How can a small helical protein grip a surface that is both greasy and acidic? This site on a phage portal protein mixes aromatic rings and prolines with carboxylates, so a binder must cover nonpolar surface without stranding charges away from water. All structures and outcomes here are computed, with a prediction model's rating of the interface standing in for experiment.

Target: MNMKAFMKEELKNRGTIEFPGIDKFKDEKGKPIPFILKRLSRKEIKDIRDMYRTKKVYRDKRNRDRPVIGANGQVAVIEDYDADSAGLAIMVEAFVQPKLDDPELMEYYGVVDRLDMPQIIFSDKEDFIYADDCVMAACGLKEQEDENEVIEELKN

Starting minibinder: GPKEGEPLTEEELKEAVEEARLAFQFAIKVMRKSSALRFVKDFLRYAIGDSLEQILQAARQLLKELREEGKNPKMIEYVEDFIKKLEKQ

Structure prediction before any mutation:
Amino acid sequence: MNMKAFMKEELKNRGTIEFPGIDKFKDEKGKPIPFILKRLSRKEIKDIRDMYRTKKVYRDKRNRDRPVIGANGQVAVIEDYDADSAGLAIMVEAFVQPKLDDPELMEYYGVVDRLDMPQIIFSDKEDFIYADDCVMAACGLKEQEDENEVIEELKN
Amino acid sequence: GPKEGEPLTEEELKEAVEEARLAFQFAIKVMRKSSALRFVKDFLRYAIGDSLEQILQAARQLLKELREEGKNPKMIEYVEDFIKKLEKQ
């Protein structure tokens, strides 16, 4: 009985959210084509980010590249995270319109790596920042707002 | 040049101000300022219409209401900057 209060049909489908598009891409009536984004779950975002994490055994170059063993008896591990690629991958996955990795679109621009598409489609700095903000808003990823402001200022 | 559109009626203005308030409330929470101002402009074009004068009418009325309320200095700053940006177009 209590569990039925948490059973909402609309929550089974996280759905999409629409944002105003950019002026570069207009429909036949001259109106900007709106953005449509998936509302990626925390799990989906984590799974994407995990694709860009590399865990390497920390090795002592002075000791024949042998693994370093920490004080707790575990192998020491170095985690390398390509945050830039992860961010691009999240954007590509989130965008339904425009579908950034659409095969026809990628062929038109001569792109092989789908992660190159965001910067081609959103080539102006303001357009990319806006698209990224839409992704963050759709997916509930607000915690990095101050860092984004610093990056924008440094680009000036 | 002057727009052919009419000023919003009192009822239309009340609705437009509420739409503007909700748009700013949302965008301020989730977007950087430049993105927020772009979002609100285009949202209001969708919600009200393409007349920049009508959008400005709503924004100016919202600003007046926010100043009378005196509760939200960040939104006041955003709305002020929004109006300045649109007046330059």
């Amino acid at each position: 009985m209590n569990m039925k209060a948490f059973m909402k049909e609309e929550l089974k489908n996280r759905g999409t959210i629409e944002f105003p598009g950019i002026d570069k891409f207009k429909d036949e009536k001259g109106k900007p084509i709106p953005f449509i984004l998936k509302r990626l779950s925390r799990k989906e975002i984590k799974d994407i980010r995990d694709m860009y994490r590399t865990k390497k055994v920390y090795r002592d170059k002075r000791n024949r590249d042998r693994p370093v063993i920490g004080a707790n008896g575990q192998v020491a591990v170095i985690e390398d995270y390509d945050a830039d690629s992860a961010g691009l991958a999240i954007m590509v996955e989130a965008f339904v319109q425009p579908k950034l990795d659409d095969p026809e679109l990628m062929e038109y621009y001569g792109v092989v790596d789908r992660l190159d598409m965001p910067q081609i489609i959103f080539s102006d700095k303001e357009d990319f920042i806006y698209a990224d903000d839409c992704v963050m808003a759709a997916c509930g990823l607000k915690e990095q707002e101050d860092e984004n402001e610093v990056i924008e200022e440094l680009k000036n | 040049g002057p727009k052919e559109g009419e000023p919003l009626t009192e009822e239309e203005l009340k609705e437009a101000v509420e739409e503007a308030r909700l748009a700013f409330q949302f965008a301020i929470k989730v977007m950087r300022k430049s993105s927020a101002l772009r979002f609100v402009k285009d949202f209001l074009r969708y919600a009200i219409g393409d007349s920049l004068e009508q959008i400005l009418q709503a924004a100016r009325q919202l600003l007046k209401e926010l100043r009378e309320e005196g509760k939200n200095p960040k939104m006041i700053e955003y709305v002020e900057d929004f109006i300045k940006k649109l007046e330059k177009q």

Each variant is made from the best design so far, the incumbent, and compared with it.

Q: Binder M31 sits in a loop, against target F19 and D133. What does M31N do?

A: It is predicted to impair binding, so M31 stays. The variant cannot be placed reliably on the target, leaving its contacts unknown. A short, polar amide is probably a poor substitute for methionine beside an aromatic ring.

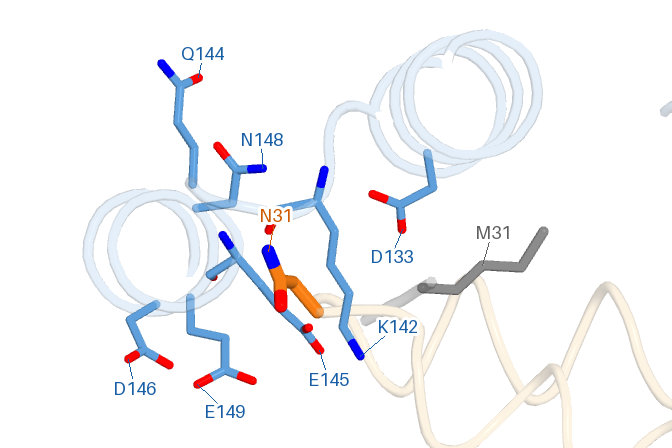
M31N laid onto the earlier pose, with the old side chain gray, the new one orange and target residues, including D133 and K142, blue. Each close-up shows one of several predicted models, with close polar atoms joined by dashes; the text follows the consensus of the predictions, so the two can differ.

Q: In the binder's first helix, F26 rests on target F19. How does F26Y fare?

A: This variant is expected to be a stronger binder and becomes the incumbent. Tyrosine keeps the ring against F19, but the contacts do not show what its hydroxyl adds.

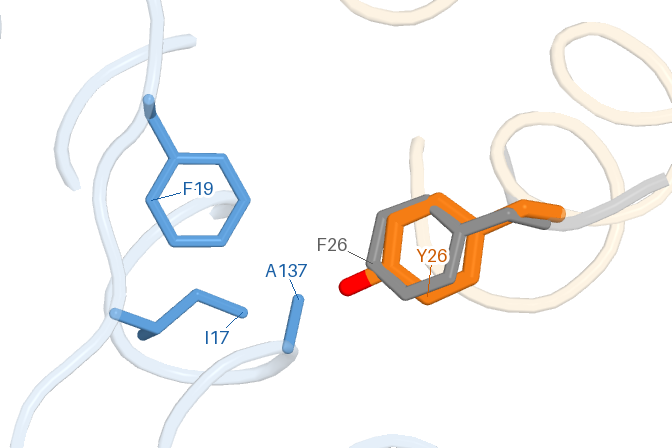
F26Y beside target I17, F19 and A137.

Q: Binder D42, in the second helix, lies against target P20. What follows from D42Q?

A: The mutation is expected to help and is carried forward. Q42 still touches P20 and adds a hydrogen bond to target D23, while binder R38 gains a salt bridge to target E126. A longer, neutral amide likely suits this spot because it can donate to a carboxylate that aspartate would repel.

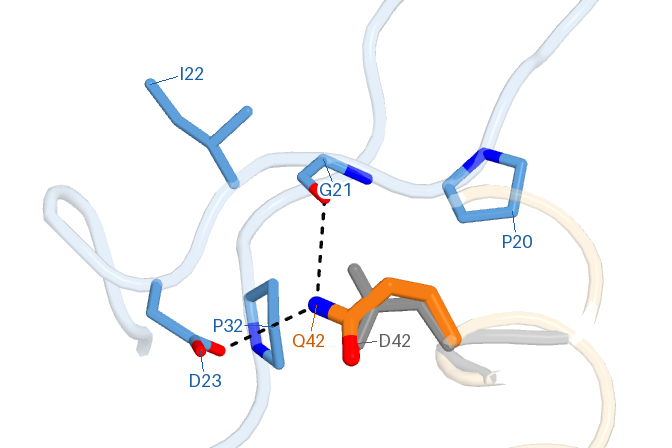
D42Q in the new pose, with target P20, G21, I22 and D23.

Q: On the same helix, R38 forms salt bridges with target E126 and D127 and leans on Y130. What happens with R38A?

A: Predicted binding is about unchanged, and the incumbent keeps R38. Alanine makes no lasting contact with the target, so the arginine's interactions seem to add little, perhaps because water solvates those charges nearly as well.

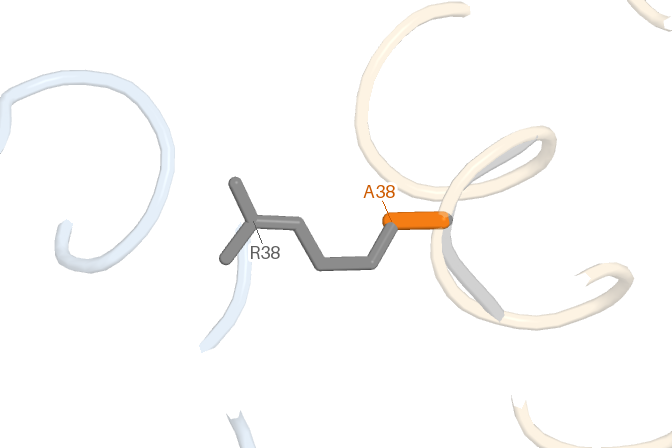
R38A in the new pose, with no target residue near enough to draw.

Q: Binder D50, a loop residue, only grazes target K31. Does D50L matter?

A: It is predicted to improve binding and joins the incumbent. L50 has no steady target partner. Binder R45 also loses its salt bridge to target D23, and binder R38 and Y46 stop pressing on target E126 and P20, respectively. These contacts do not explain the gain.

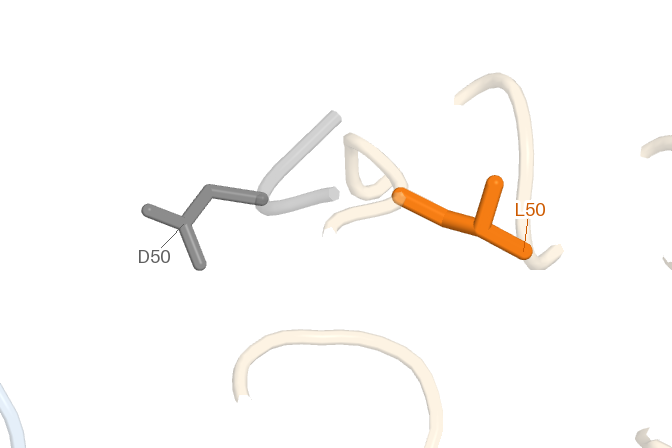
D50L in the new pose, with no target residue in drawing range.

Q: Binder loop residue R32 touches target I129, pairs with D132 and D133, and makes a backbone hydrogen bond to D133. In the binder's second helix, S35 meets target Y130 and hydrogen-bonds to D133, while F43 brushes target P20. What about R32M+S35A+F43L?

A: A far weaker binder is expected, and the variant is dropped. The pose shifts, putting M32 against target F19, Y130, D133 and C134. A35 makes only glancing contact and L43 nothing steady, while binder Y26 and V30 leave target F19 and A137. Losing the polar bonds around D133 is a plausible cause, though no single mutation can be blamed.

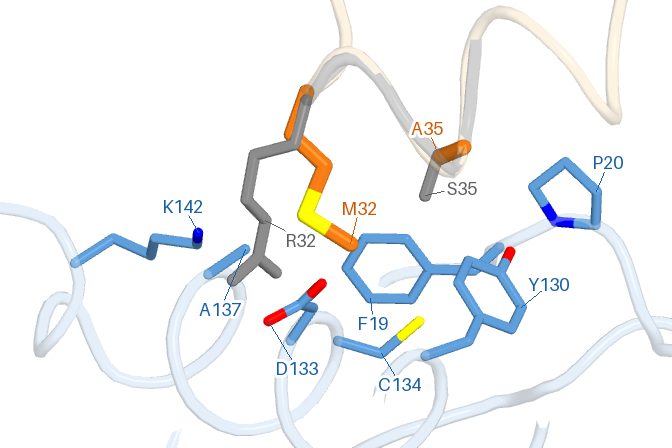
R32M and S35A in the new pose, near target F19, Y130, D133 and C134.

Q: Binder Q42 touches target P20 and hydrogen-bonds to D23 and the G21 backbone. How does Q42R compare?

A: It is expected to hurt, so glutamine remains. R42 lies against target P20 and I22 and forms a salt bridge with D127, but the hydrogen bonds vanish and binder R38 lifts off target Y130. The new charge pair apparently does not repay those losses.

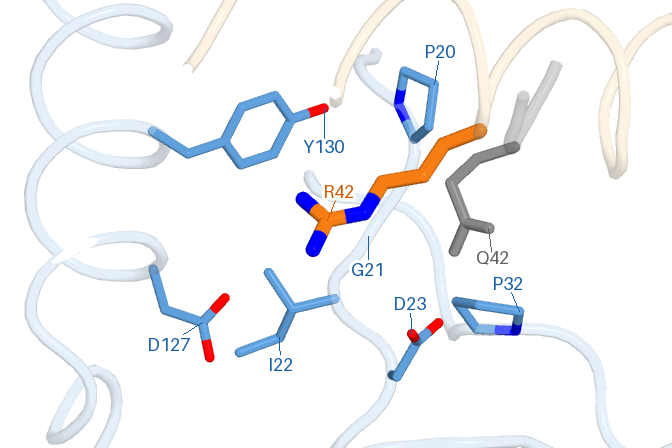
Q42R among target P20, G21, I22, D23 and D127.

Q: Binder A23 and Q25, in the first helix, and I55, in the third, have no persistent target contacts. What comes of A23L+Q25E+I55V?

A: Together they are predicted to improve binding, and all are kept. None of the new side chains holds the target. Elsewhere, binder F43 settles on target P20, binder Y46 gains a backbone hydrogen bond to target K31, and binder K85 pairs with target E126, although R38 packs less against target D127. The helices may sit a little differently, but the mutations' separate roles are unknown.

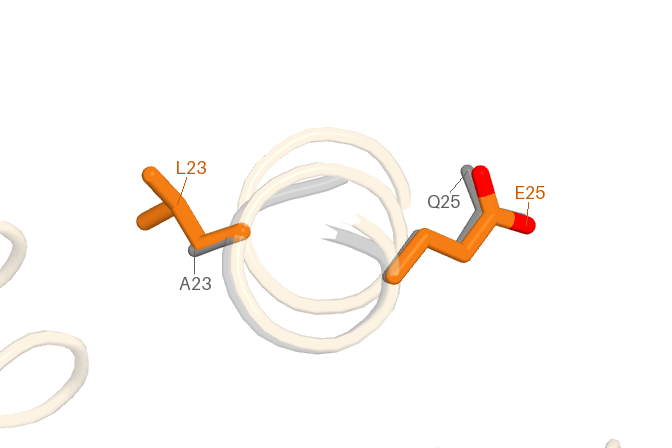
Q25E and A23L in the new pose, with no target residue close enough to show.

Q: Binder R32 still touches target I129 and forms salt bridges with D132 and D133. What is the effect of R32N?

A: The variant is expected to be a much weaker binder and is set aside. N32 hydrogen-bonds to D133 and keeps the backbone bond, but the salt bridges disappear, as does the one from binder K85 to target E126. This acidic patch seems to need arginine's charge, its reach, or both.

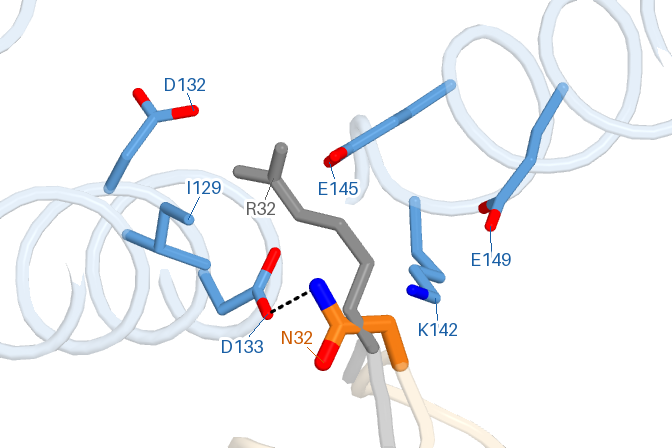
R32N beside target I129, D132 and D133.

Q: Binder Y26 now only skims target F19 and A137, R32 pairs with target D132 and D133, and Q42 bonds to target G21 and D23. How does Y26M+R32W+Q42M fare?

A: It is predicted to impair binding severely, and the incumbent stands. In a shifted pose, M26 has no stable contact. W32 hydrogen-bonds to target D133 and reaches D146 and N148 without salt bridges, while M42 touches target P20 and P32 without hydrogen bonds. Nonpolar bulk probably replaces those polar links poorly, although the mutations cannot be ranked for blame.

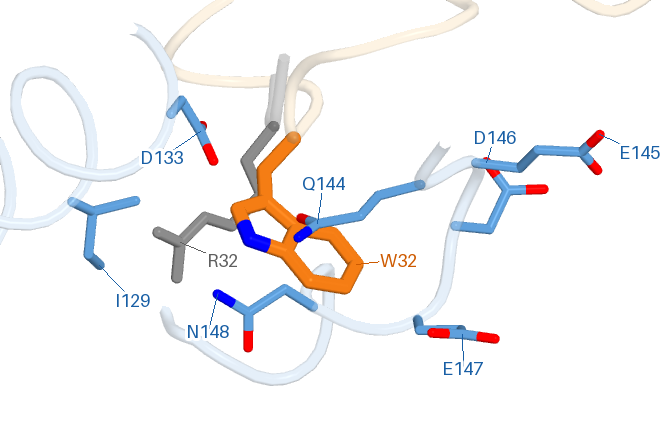
R32W with target I129, D133, D146 and N148.

Q: Binder A20, in the first helix, lacks a steady target contact, R32 engages target I129, D132 and D133, and K85, in the fourth helix, pairs with target E126. What does A20I+R32P+K85Y do?

A: The combination is expected to hurt and is not kept. Neither I20 nor Y85 holds the target. The new proline merely touches D133, and binder M31 loses target Y130 and D133. Proline has neither a charge nor a backbone NH, which could explain the loss, but the other mutations may contribute.

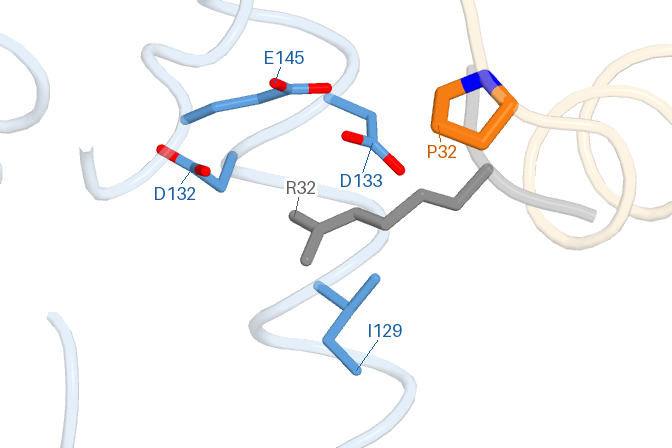
R32P near target I129, D132, D133 and E145.

Q: Binder R38 currently pairs with target D127 and rests on Y130. What about R38Q?

A: Binding is predicted to stay level, and R38 is retained. Q38 hydrogen-bonds to D127 and still meets Y130, while binder Y46 loses its backbone bond to target K31. As with alanine, the result suggests that charge is dispensable here.

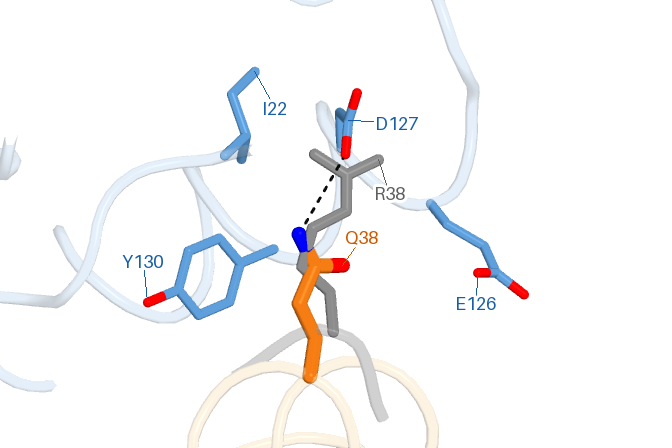
R38Q beside target I22, E126, D127 and Y130.

Q: F39, in the binder's second helix, covers target F19 and P20. What follows from F39Y?

A: Little change in binding is expected, so F39 stays. Y39 covers the same residues. Binder R38 gains a salt bridge to target E126 as binder K85 loses its own. The ring probably does the work, with the hydroxyl simply tolerated.

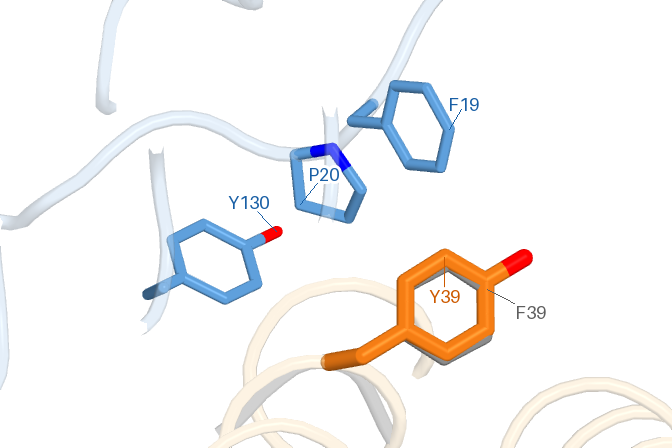
F39Y with target F19, P20 and Y130.

Q: In the present incumbent, Q42 touches target P20 and bonds to G21 and D23. How does Q42R behave in this background?

A: Again a weaker binder is expected, and Q42 is kept. Arginine reaches target P20, I22 and D127, giving up the hydrogen bonds, and binder R38 loses its hold on target D127 and Y130. The repeat supports the idea that glutamine's bonding geometry matters more than added charge.

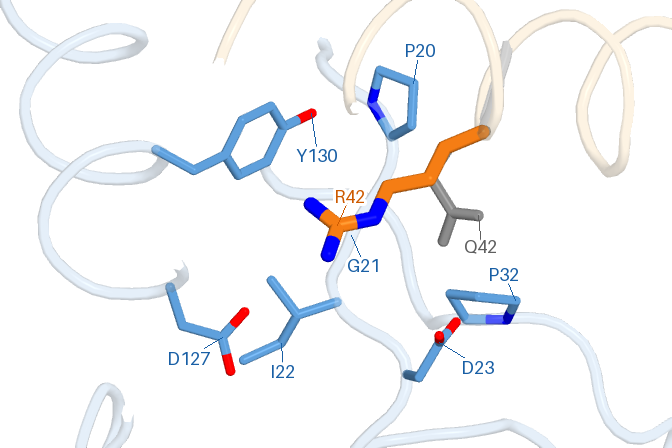
Q42R with target P20, G21, D23, D127 and Y130.

Q: Binder Y46, in the second helix, lies on target K31 and P32 and makes a backbone hydrogen bond to that lysine. What happens with Y46V?

A: The mutation is predicted to impair binding and is discarded. V46 retains only target P32. Binder M31 also loses target Y130, and binder K85 loses target E126. Valine is likely too short to span this target loop, and its branched shape is less suited to a helix.

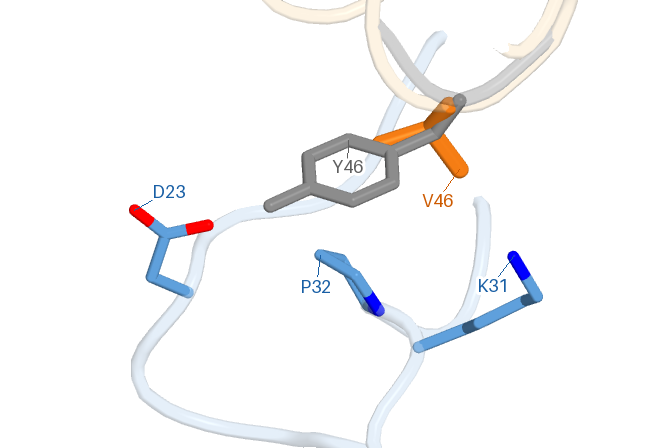
Y46V near target D23, K31 and P32.

Q: Binder M31 touches target F19, Y130 and D133, S35 hydrogen-bonds to target D133 and the Y130 backbone, and R38 pairs with target D127. What comes of M31H+S35M+R38H?

A: It is expected to hurt badly, leaving the incumbent in place. The binder shifts, and H31 finds no steady partner. M35 lies against target F19, Y130, D133 and A137, while H38 touches target I22 and Y130 and bonds to the G21 backbone. Despite new contacts elsewhere, binder R32 loses its salt bridge to D132 and its backbone bond to D133. Bulk at position 35 may displace the binder's loop, but this variant cannot isolate that effect.

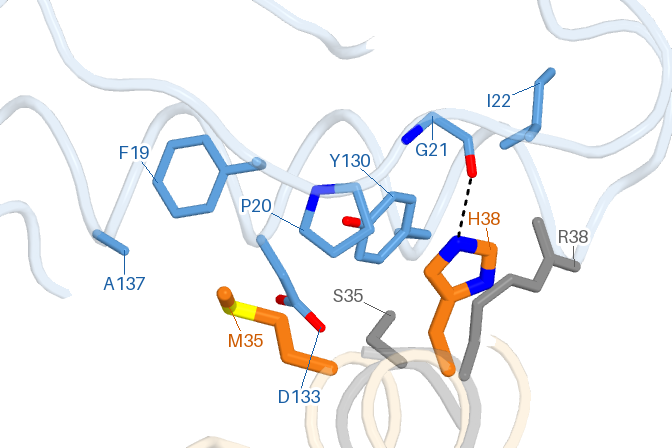
S35M and R38H among target F19, G21, I22, Y130, D133 and A137.

The best design carries A23L+Q25E+F26Y+D42Q+D50L+I55V. Its interface is modelled with confidence, and it is expected to be a far stronger binder than the start.

Final sequence: GPKEGEPLTEEELKEAVEEARLLFEYAIKVMRKSSALRFVKQFLRYAIGLSLEQVLQAARQLLKELREEGKNPKMIEYVEDFIKKLEKQ

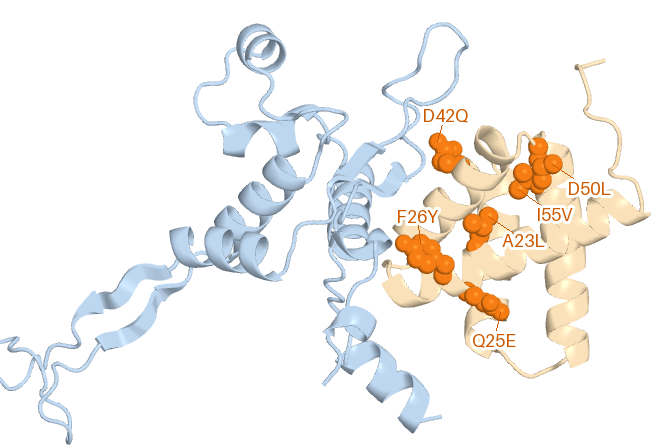
The final complex, with the target pale blue, the binder pale orange and side chains that differ from the start as orange spheres.

Against this target, the predictions favor arginine at binder position 32, facing target D132 and D133, and glutamine at 42, bonding to target D23 and the G21 backbone. They also favor nonpolar cover: methionine at 31 against target F19, either phenylalanine or tyrosine at 39 over target F19 and P20, and tyrosine at 46 across target K31 and P32. A small hydrogen-bonding residue at 35 looks useful, though serine is only ever replaced alongside other mutations. Binder Y26, L50 and the L23, E25 and V55 group are favored for reasons their own contacts leave unclear.

The predictions argue against removing the arginine at 32, placing asparagine at 31, shrinking 46 to valine, or putting aspartate or arginine at 42. Position 38 is permissive, accepting alanine or glutamine. Even on this acidic surface, the predicted value of a positive charge depends on where it sits.